# Editing a nanobody against an ABM domain-containing protein

The target is an ABM domain-containing protein from Saccharomonospora viridis.

Target sequence: MEIRAIAEMRIKPGVEIATVVECARQISSRAEEQDSATIAHNYYVDANRRLLVAHEHYEDSEAMIAHLNNMDPDVTQTLMSSVEVLSMRIFGKVSDELREMLTDFGSPSSSISSVGFTRR

Starting nanobody, numbered sequentially rather than by an antibody scheme: EVQLQASGGGLVQAGGSLRLSCAASGSSFFIISMAWYRQSPGKERELVAKSRLVGTEYADSVKGRFTISNDAAKNTVDLQMNSLKPEDTAVYYCNAKLFVSTRGGVRLEDVWGQGTQVTVSS

Here is the predicted structure of the unmutated complex.
């Protein structure tokens, strides 16, 4: 089952938004190059509200685990020290291994079933 | 390699306060949680407080008296302990879960600091 994740983050006062955007660009670019089972990894910025939103899409739980184990720790630490995480939500059937890994990120909710469709 | 260094323990009278601090050092890591555990003689180690990327968690026995806070820029987590009681006497350990760069790639690791003694006298 595919996994989707949405993380909402507030950019801390005094942090240059360009710094945060560059970290996000590096994470997304590395995932595009190296994480072939990551379907999408996008960041959206609202500069006026100082919001950064990540939209992530993985083929399955193994794909998300592989992405997490391949992120550059220095770039990721710079990003995460520059923001406050407001929420993190996971959609899809999360494997036991992925759930254990995500426990220390916070208390993410997960949803197994859906109603709806995706037009290509 | 990542190391955790804890400090701030000691002897204090009941009703007093102490502040513990834990700093992570090393190269190329990303911390996803930091926590304080404690262990009294003859008892199992128990969680006291945990700070995750989203949210905090406290043991029921310390809620309202202890406050965990982190400073991601300094890679530190502090535990402010107020209204201390003799039953808070224990060795306190800091813990971090983090991704770290190794020669074989990035790995999720669980790192522990050395304990610091807190003694609360009546």
């Amino acid at each position: 089952m595919e996994i989707r994740a949405i993380a909402e983050m507030r950019i801390k006062p005094g942090v240059e938004i360009a710094t945060v955007v560059e970290c996000a660009r590096q994470i997304s670019s590395r995932a595009e190059e190296q994480d072939s089972a990551t379907i999408a990894h996008n960041y959206y910025v609202d500069a006026n509200r100082r919001l950064l939103v990540a939209h992530e899409h993985y083929e399955d739980s193994e794909a998300m685990i592989a992405h997490l184990n391949n992120m550059d720790p220095d770039v990721t630490q710079t990003l995460m020290s520059s923001v406050e995480v407001l929420s993190m939500r996971i959609f899809g059937k999360v494997s036991d291994e992925l759930r254990e890994m995500l426990t220390d990120f916070g208390s993410p909710s997960s949803s197994i079933s859906s109603v709806g469709f995706t037009r290509r | 390699e990542v190391q955790l260094q804890a400090s701030g323990g000691g002897l204090v009278q009941a009703g007093g306060s102490l502040r513990l601090s834990c700093a992570a050092s090393g190269s190329s890591f990303f911390i996803i949680s930091m926590a304080w555990y404690r262990q009294s003689p003859g008892k199992e180690r128990e969680l006291v407080a945990k700070s995750r990327l989203v949210g905090t968690e406290y043991a029921d026995s310390v809620k309202g008296r202890f406050t965990i806070s982190n400073d991601a820029a300094k890679n530190t987590v502090d535990l402010q302990m107020n209204s201390l009681k003799p039953e808070d006497t224990a060795v306190y350990y800091c813990n971090a879960k983090l991704f770290v760069s190794t020669r074989g790639g990035v790995r999720l690791e669980d790192v522990w600091g050395q304990g610091t003694q807190v003694t609360v006298s009546s």

Every structure and every verdict on binding here comes from computation, not from measurement.

## Round 1: S33D + L53Y

With S33D + L53Y, the nanobody comes out far behind the starting design in the prediction. Originally, S33 in CDR1 only grazes target D104, while L53 in CDR2 rests against target F105 and shares a backbone hydrogen bond with it. The variant has no reliable pose. An aspartate might repel D104, or a tyrosine might crowd the site, but we cannot separate the two.

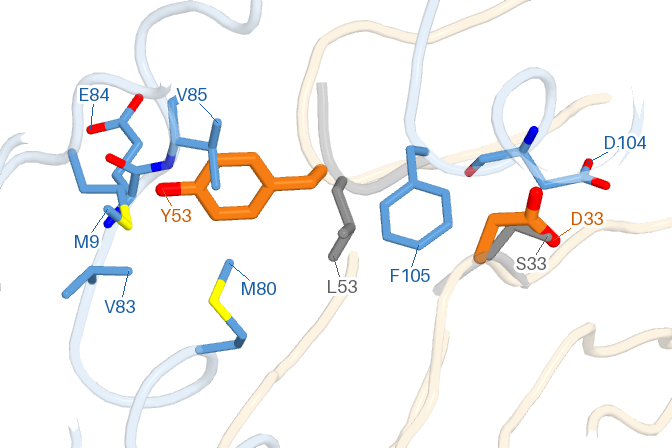
S33D + L53Y laid onto the earlier design's pose near target M80, V85, D104 and F105, with old side chains gray, new ones orange and target residues blue. Here and below, any dashes link polar atoms that lie close in one sampled model; a bond that most other predictions lack is treated as absent in the text.

## Round 2: I32P

I32P is expected to hurt binding. Proline keeps the contacts that this CDR1 isoleucine makes with target D104 and F105, and binder S33 even gains a hydrogen bond to D104. The contacts don't explain the loss, though proline's ring may restrict the loop unfavorably.

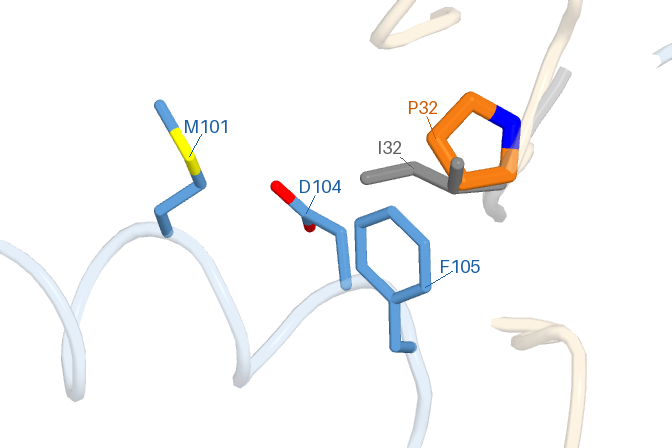
I32P beside target M101, D104 and F105.

## Round 3: V106F

V106F makes a much poorer predicted binder. The valine, in CDR3, sits against target N69 and P73, and with phenylalanine there the complex cannot be modelled with confidence. A reasonable inference is that the site lacks room for an aromatic ring.

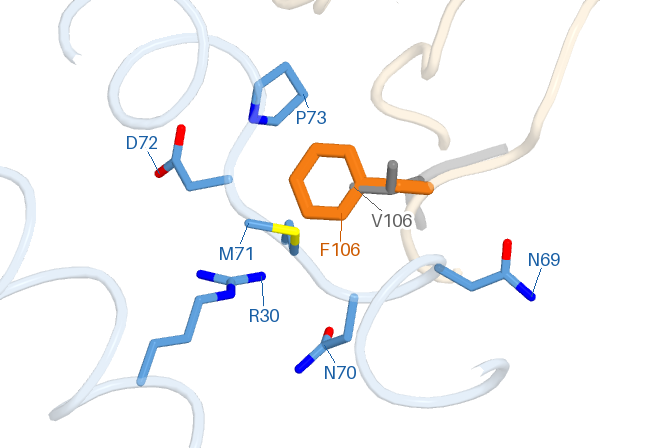
V106F with target N69, N70, M71, D72 and P73.

## Round 4: F29Y + F30D

F29Y + F30D is predicted to diminish binding sharply. These CDR1 neighbors have different jobs: F29 only brushes target P73, D74 and Q77, whereas F30 lies along the target helix at P73, T76, Q77 and M80. No dependable pose emerges after the edits. Putting a charge on that partly nonpolar surface is the likelier problem, although neither edit is tested alone.

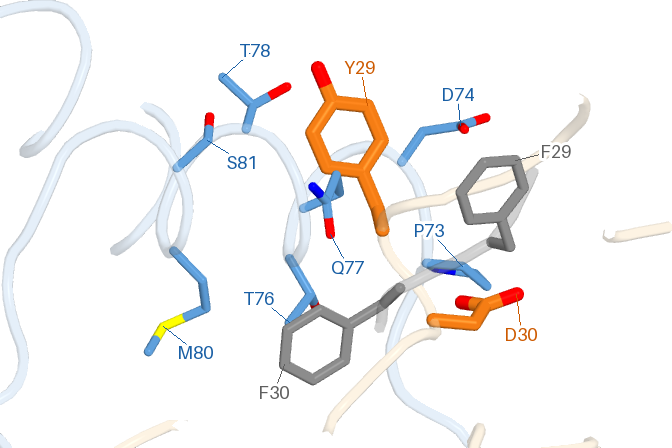
F29Y + F30D laid onto the earlier design's pose, with target P73, D74, T76, Q77 and M80.

## Round 5: S101T

S101T comes out behind in the prediction. Serine and threonine at this CDR3 position both just skim target P73. The visible change is over in CDR1, where the backbone of binder I31 loses its hydrogen bond to target Q77. Perhaps the extra methyl group shifts how the loops sit.

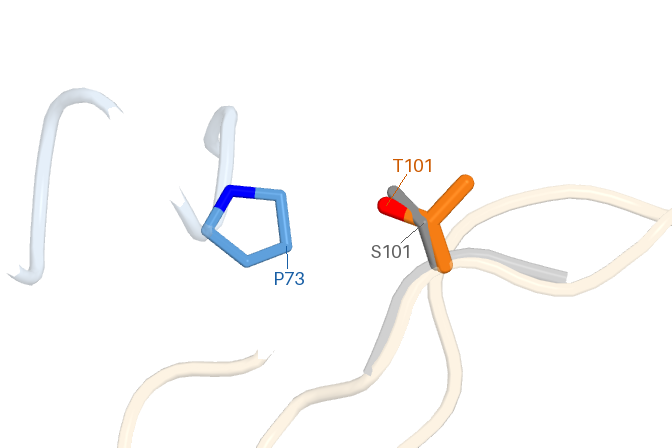
S101T next to target P73.

## Round 6: V100F

We can expect V100F to hurt binding badly. This CDR3 valine has only a glancing contact with target P73, yet replacing it leaves no trustworthy pose. So light a contact explains little, but the bulky ring may disturb the shape of the loop.

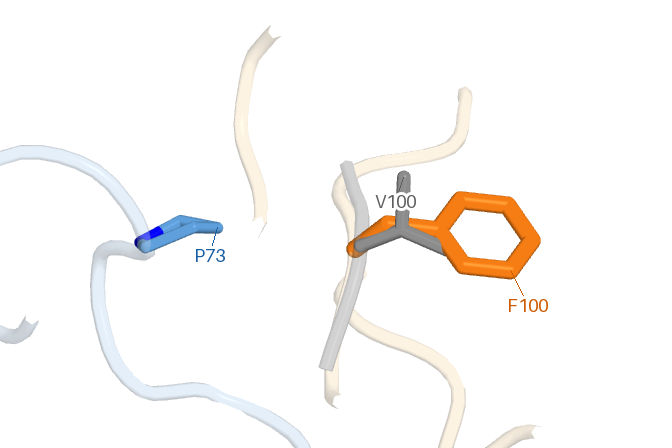
V100F near target P73.

## Round 7: I32P + L53I

I32P + L53I yields a poorer predicted binder. P32 again touches target D104 and F105, and binder S33 again bonds to D104. I53 reaches target M80 and V85 as well as F105, but loses the backbone hydrogen bond to F105, while binder F30 picks up contact with that residue. Since I32P falls behind by itself, we can say only that L53I does not rescue it.

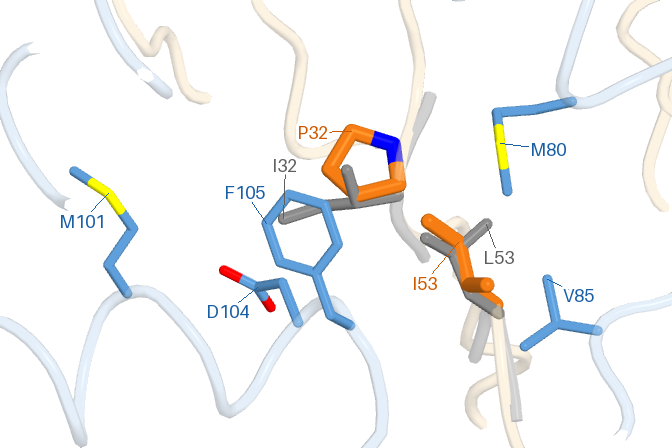
I32P + L53I among target M80, V85, M101, D104 and F105.

## Round 8: L108Y

L108Y is predicted to boost binding. The leucine, late in CDR3, hardly reaches target M101. Tyrosine settles against both M101 and D104 and forms a hydrogen bond to D104. Its chemistry seems well matched to this helix, offering a ring for the methionine and a hydroxyl for the aspartate. L108Y is carried forward, and this design replaces the start as the running best.

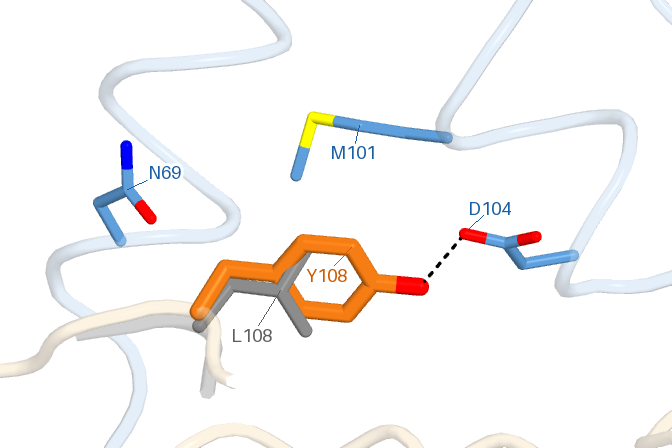
L108Y with target N69, M101 and D104.

## Round 9: R52P + V106S

R52P + V106S finishes about level with the running best in the prediction. In CDR2, R52 hydrogen-bonds to the backbone of target T103 and leans on D104, F105 and G106. Proline retains only the F105 and G106 contacts. S106 trades the valine's packing on target N69 and P73 for hydrogen bonds to the N69 backbone.

Elsewhere, binder V54 exchanges target G106 for S87, and binder F99 lets go of target F105. Gains and losses may cancel, and neither edit is kept.

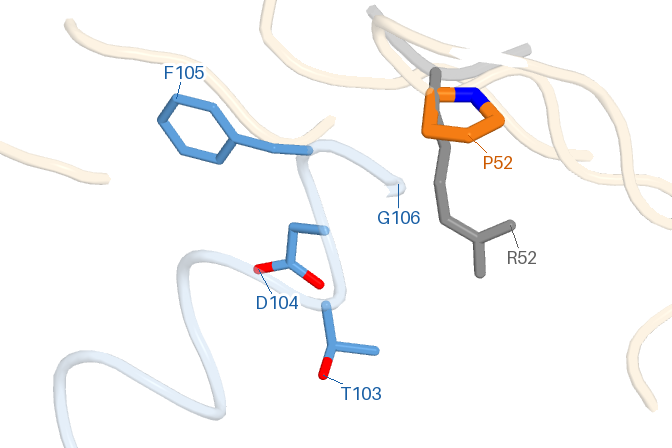
R52P beside target T103, D104, F105 and G106.

## Round 10: V106A

V106A leaves predicted binding essentially unchanged. Alanine gives up the packing against target N69 and P73 but makes a backbone hydrogen bond with N69, and binder S101 moves up against P73. Taken with rounds 3 and 9, this suggests a position that tolerates a smaller side chain much more readily than a larger one. The valine stays.

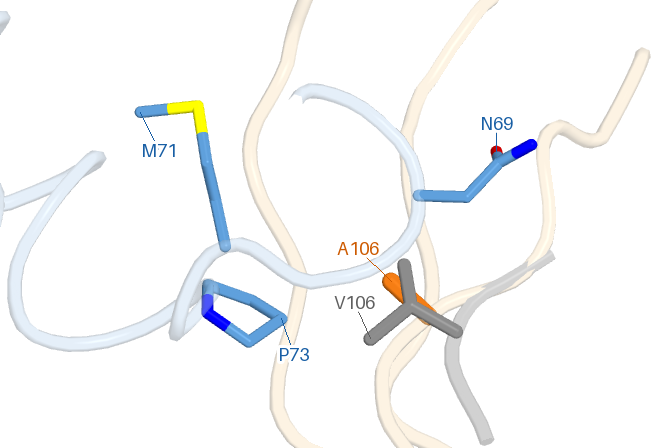
V106A with target N69, M71 and P73.

## Round 11: F30L + Y108R

F30L + Y108R falls far behind the running best in the prediction. L30 still covers target P73, T76 and Q77 but no longer reaches M80. R108 finds no lasting partner, so the tyrosine's packing on target M101 and D104 disappears, along with its hydrogen bond. Binder F99 also loses target N69, though binder V54 gains M88.

Either edit could contribute. Notice that having an acidic residue nearby does not guarantee arginine a salt bridge.

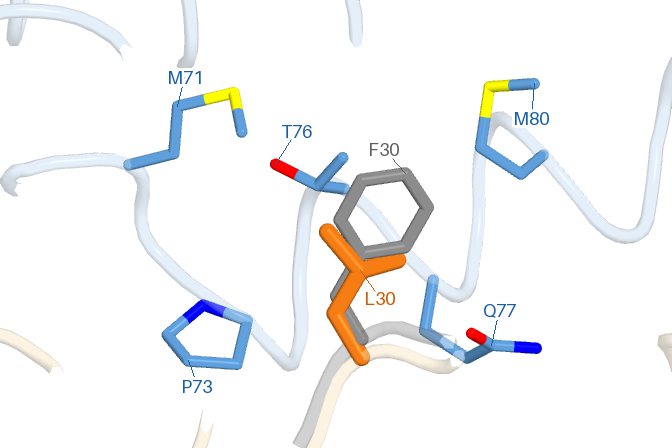
F30L along target M71, P73, T76, Q77 and M80.

## Round 12: F29H + L53F

F29H + L53F is expected to hurt binding. H29 stays as peripheral as the phenylalanine was. F53 keeps its packing and backbone bond with target F105 and extends to M80, V85 and M88. However, binder F30 shifts from target M80 to M71, and framework residue A72 loses both its backbone bond to target Q77 and its contact with S81. The larger ring may win its contacts by displacing others, though the histidine could also matter.

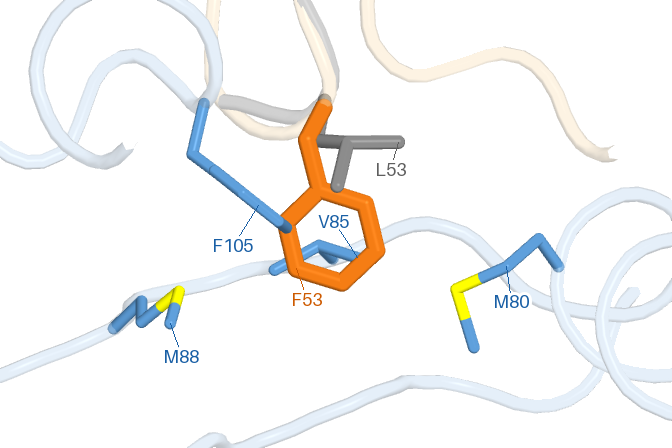
L53F among target M80, V85, M88 and F105.

## Round 13: F29M + L53A

The prediction puts F29M + L53A far behind. M29 remains at the fringe of target P73, D74 and Q77. A53 preserves the packing and backbone bond with target F105, and binder F30 gains contact with F105 too. These contacts don't account for so large a drop. Alanine may fill the space poorly, or F29 may help support CDR1.

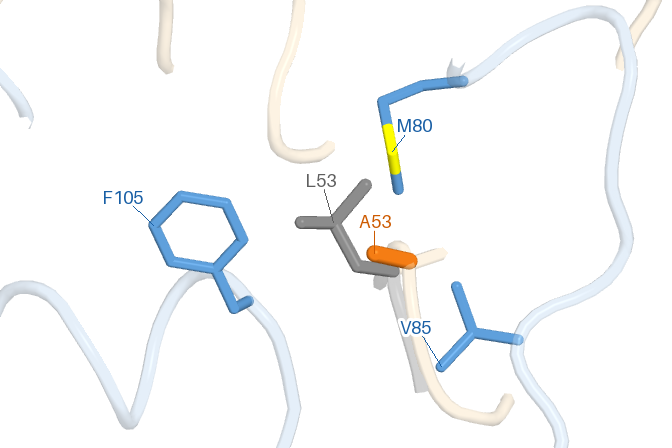
L53A near target M80, V85 and F105.

## Round 14: F99V

F99V is predicted to diminish binding severely. In the running best, this CDR3 phenylalanine touches target L68 and N69 on one helix and M101 and F105 on another. With valine, no convincing pose is found. The edit stands alone, so the ring itself appears important, probably because a short side chain cannot span this largely hydrophobic patch.

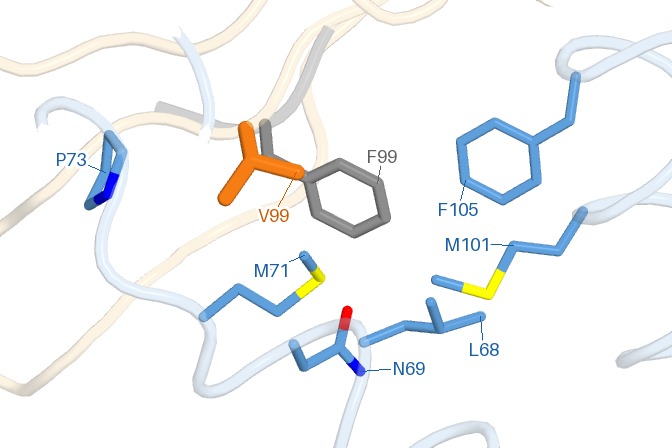
F99V with target L68, N69, M71, P73, M101 and F105.

## Round 15: S28G + T102V

S28G + T102V comes out ahead in the prediction. In CDR1, glycine gives up the serine's hydrogen bond to target D74 and only grazes P73 and D74. Position 102, in CDR3, has no persistent target contact as either threonine or valine.

The surroundings rearrange, though. Binder F30 moves from target M80 to M71, binder V54 gains S87, and binder V106 adds a backbone bond with N69. Meanwhile, binder I31 loses its bond to target Q77, and binder F99 its contact with N69. The loops may be settling more comfortably, but neither edit can claim the credit alone. Both join L108Y in the new running best.

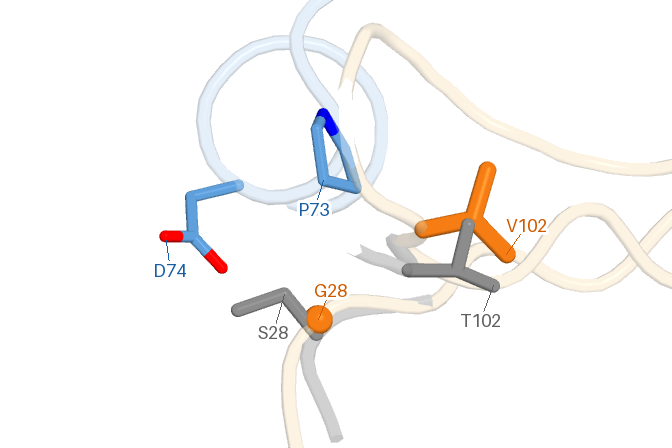
S28G + T102V, with target P73 and D74.

## Round 16: S33H + V106A

S33H + V106A gives a far poorer predicted binder. H33, like the serine, scarcely meets target D104. A106 keeps the backbone bond with target N69 and the contact with P73, but stops packing against N69. Binder F30 returns from target M71 to M80, binder V54 loses S87, and binder F99 and S101 gain N69 and P73 respectively.

Because V106A is neutral in round 10, suspicion falls on the bulkier histidine. The background has changed since then, so this remains an inference.

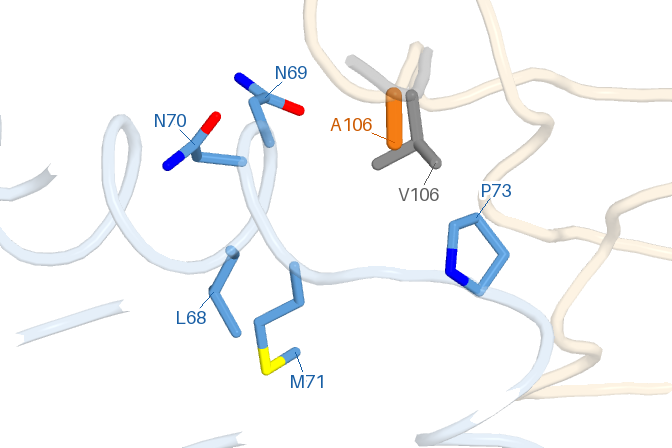
V106A beside target L68, N69, N70, M71 and P73.

## Round 17: G28E + F29Y

G28E + F29Y is expected to hurt binding considerably. E28 gains packing on target P73 but brings its negative charge close to target D74. Y29 merely brushes Q77. Binder F30 and F99 gain target M80 and M71 respectively, but framework residues A72 and N75 both lose their hydrogen bonds to target Q77. Charge repulsion is a plausible cause, although F29Y also appears in round 4 and cannot be cleared.

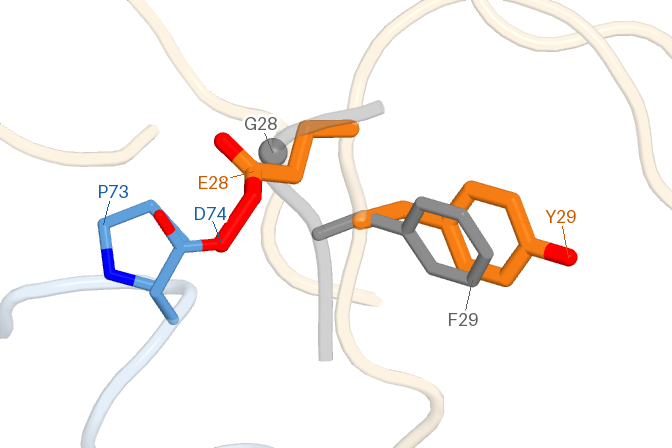
G28E + F29Y near target P73 and D74.

## Round 18: R52M + R107K

R52M + R107K produces a better predicted binder. Methionine keeps the contacts with target D104 and G106, while losing the arginine's contact with F105 and its bond to the T103 backbone. Position 107, in CDR3, stays out of regular contact as either arginine or lysine. Binder F30 regains target M80.

A neutral, flexible chain at 52 may be easier to bury than a charged one, but the contacts don't settle which edit helps. Both are carried forward.

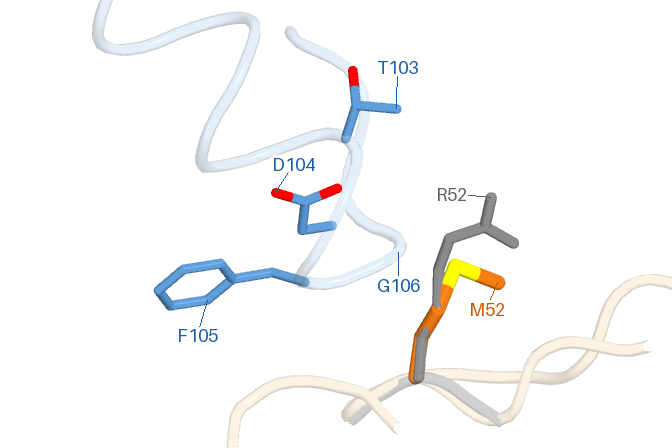
R52M with target T103, D104, F105 and G106.

## The resulting design

The overall best is the design from round 18, carrying S28G + R52M + T102V + R107K + L108Y. It has a confidently modelled interface and is predicted to bind far better than the start.

Final sequence: EVQLQASGGGLVQAGGSLRLSCAASGSGFFIISMAWYRQSPGKERELVAKSMLVGTEYADSVKGRFTISNDAAKNTVDLQMNSLKPEDTAVYYCNAKLFVSVRGGVKYEDVWGQGTQVTVSS

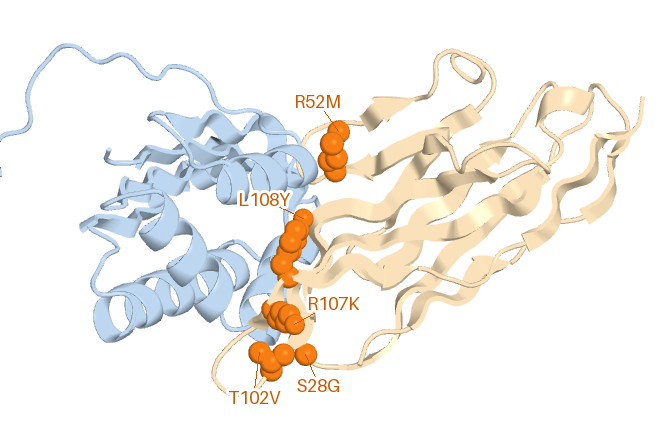
The whole final complex, with the target pale blue, the binder pale orange and the side chains that differ from the start as orange spheres.

## What this target wants from a binder

The predictions favor aromatic side chains at the main contacts. Binder F99 lies against target L68 and M101, and Y108 combines packing on M101 with a hydrogen bond to D104. Each is supported by a single edit. Binder F30 covers the target surface from M71 to M80, though its replacements are tested only in pairs.

Around target D104, F105 and G106, the favored design uses hydrophobic side chains at binder I32, M52, L53 and V54, with the last two making backbone bonds to F105. Binder K97 supplies a salt bridge to D104, and framework A72 and N75 hydrogen-bond to target Q77. Positions 54, 72, 75 and 97 are never edited, so their roles rest on modelled contacts alone.

Small side chains are favored at binder 106, facing target N69 and P73, and the best design also has them at 28 and 33. The predictions discourage phenylalanine at 100 or 106, valine at 99, proline at 32 and threonine at 101. With less certainty, they discourage acidic residues facing target D74 or D104, and replacing binder F29 or L53, since every pair of edits that does so falls behind. An added contact is favored only in some settings, so check what it displaces across the rest of the interface.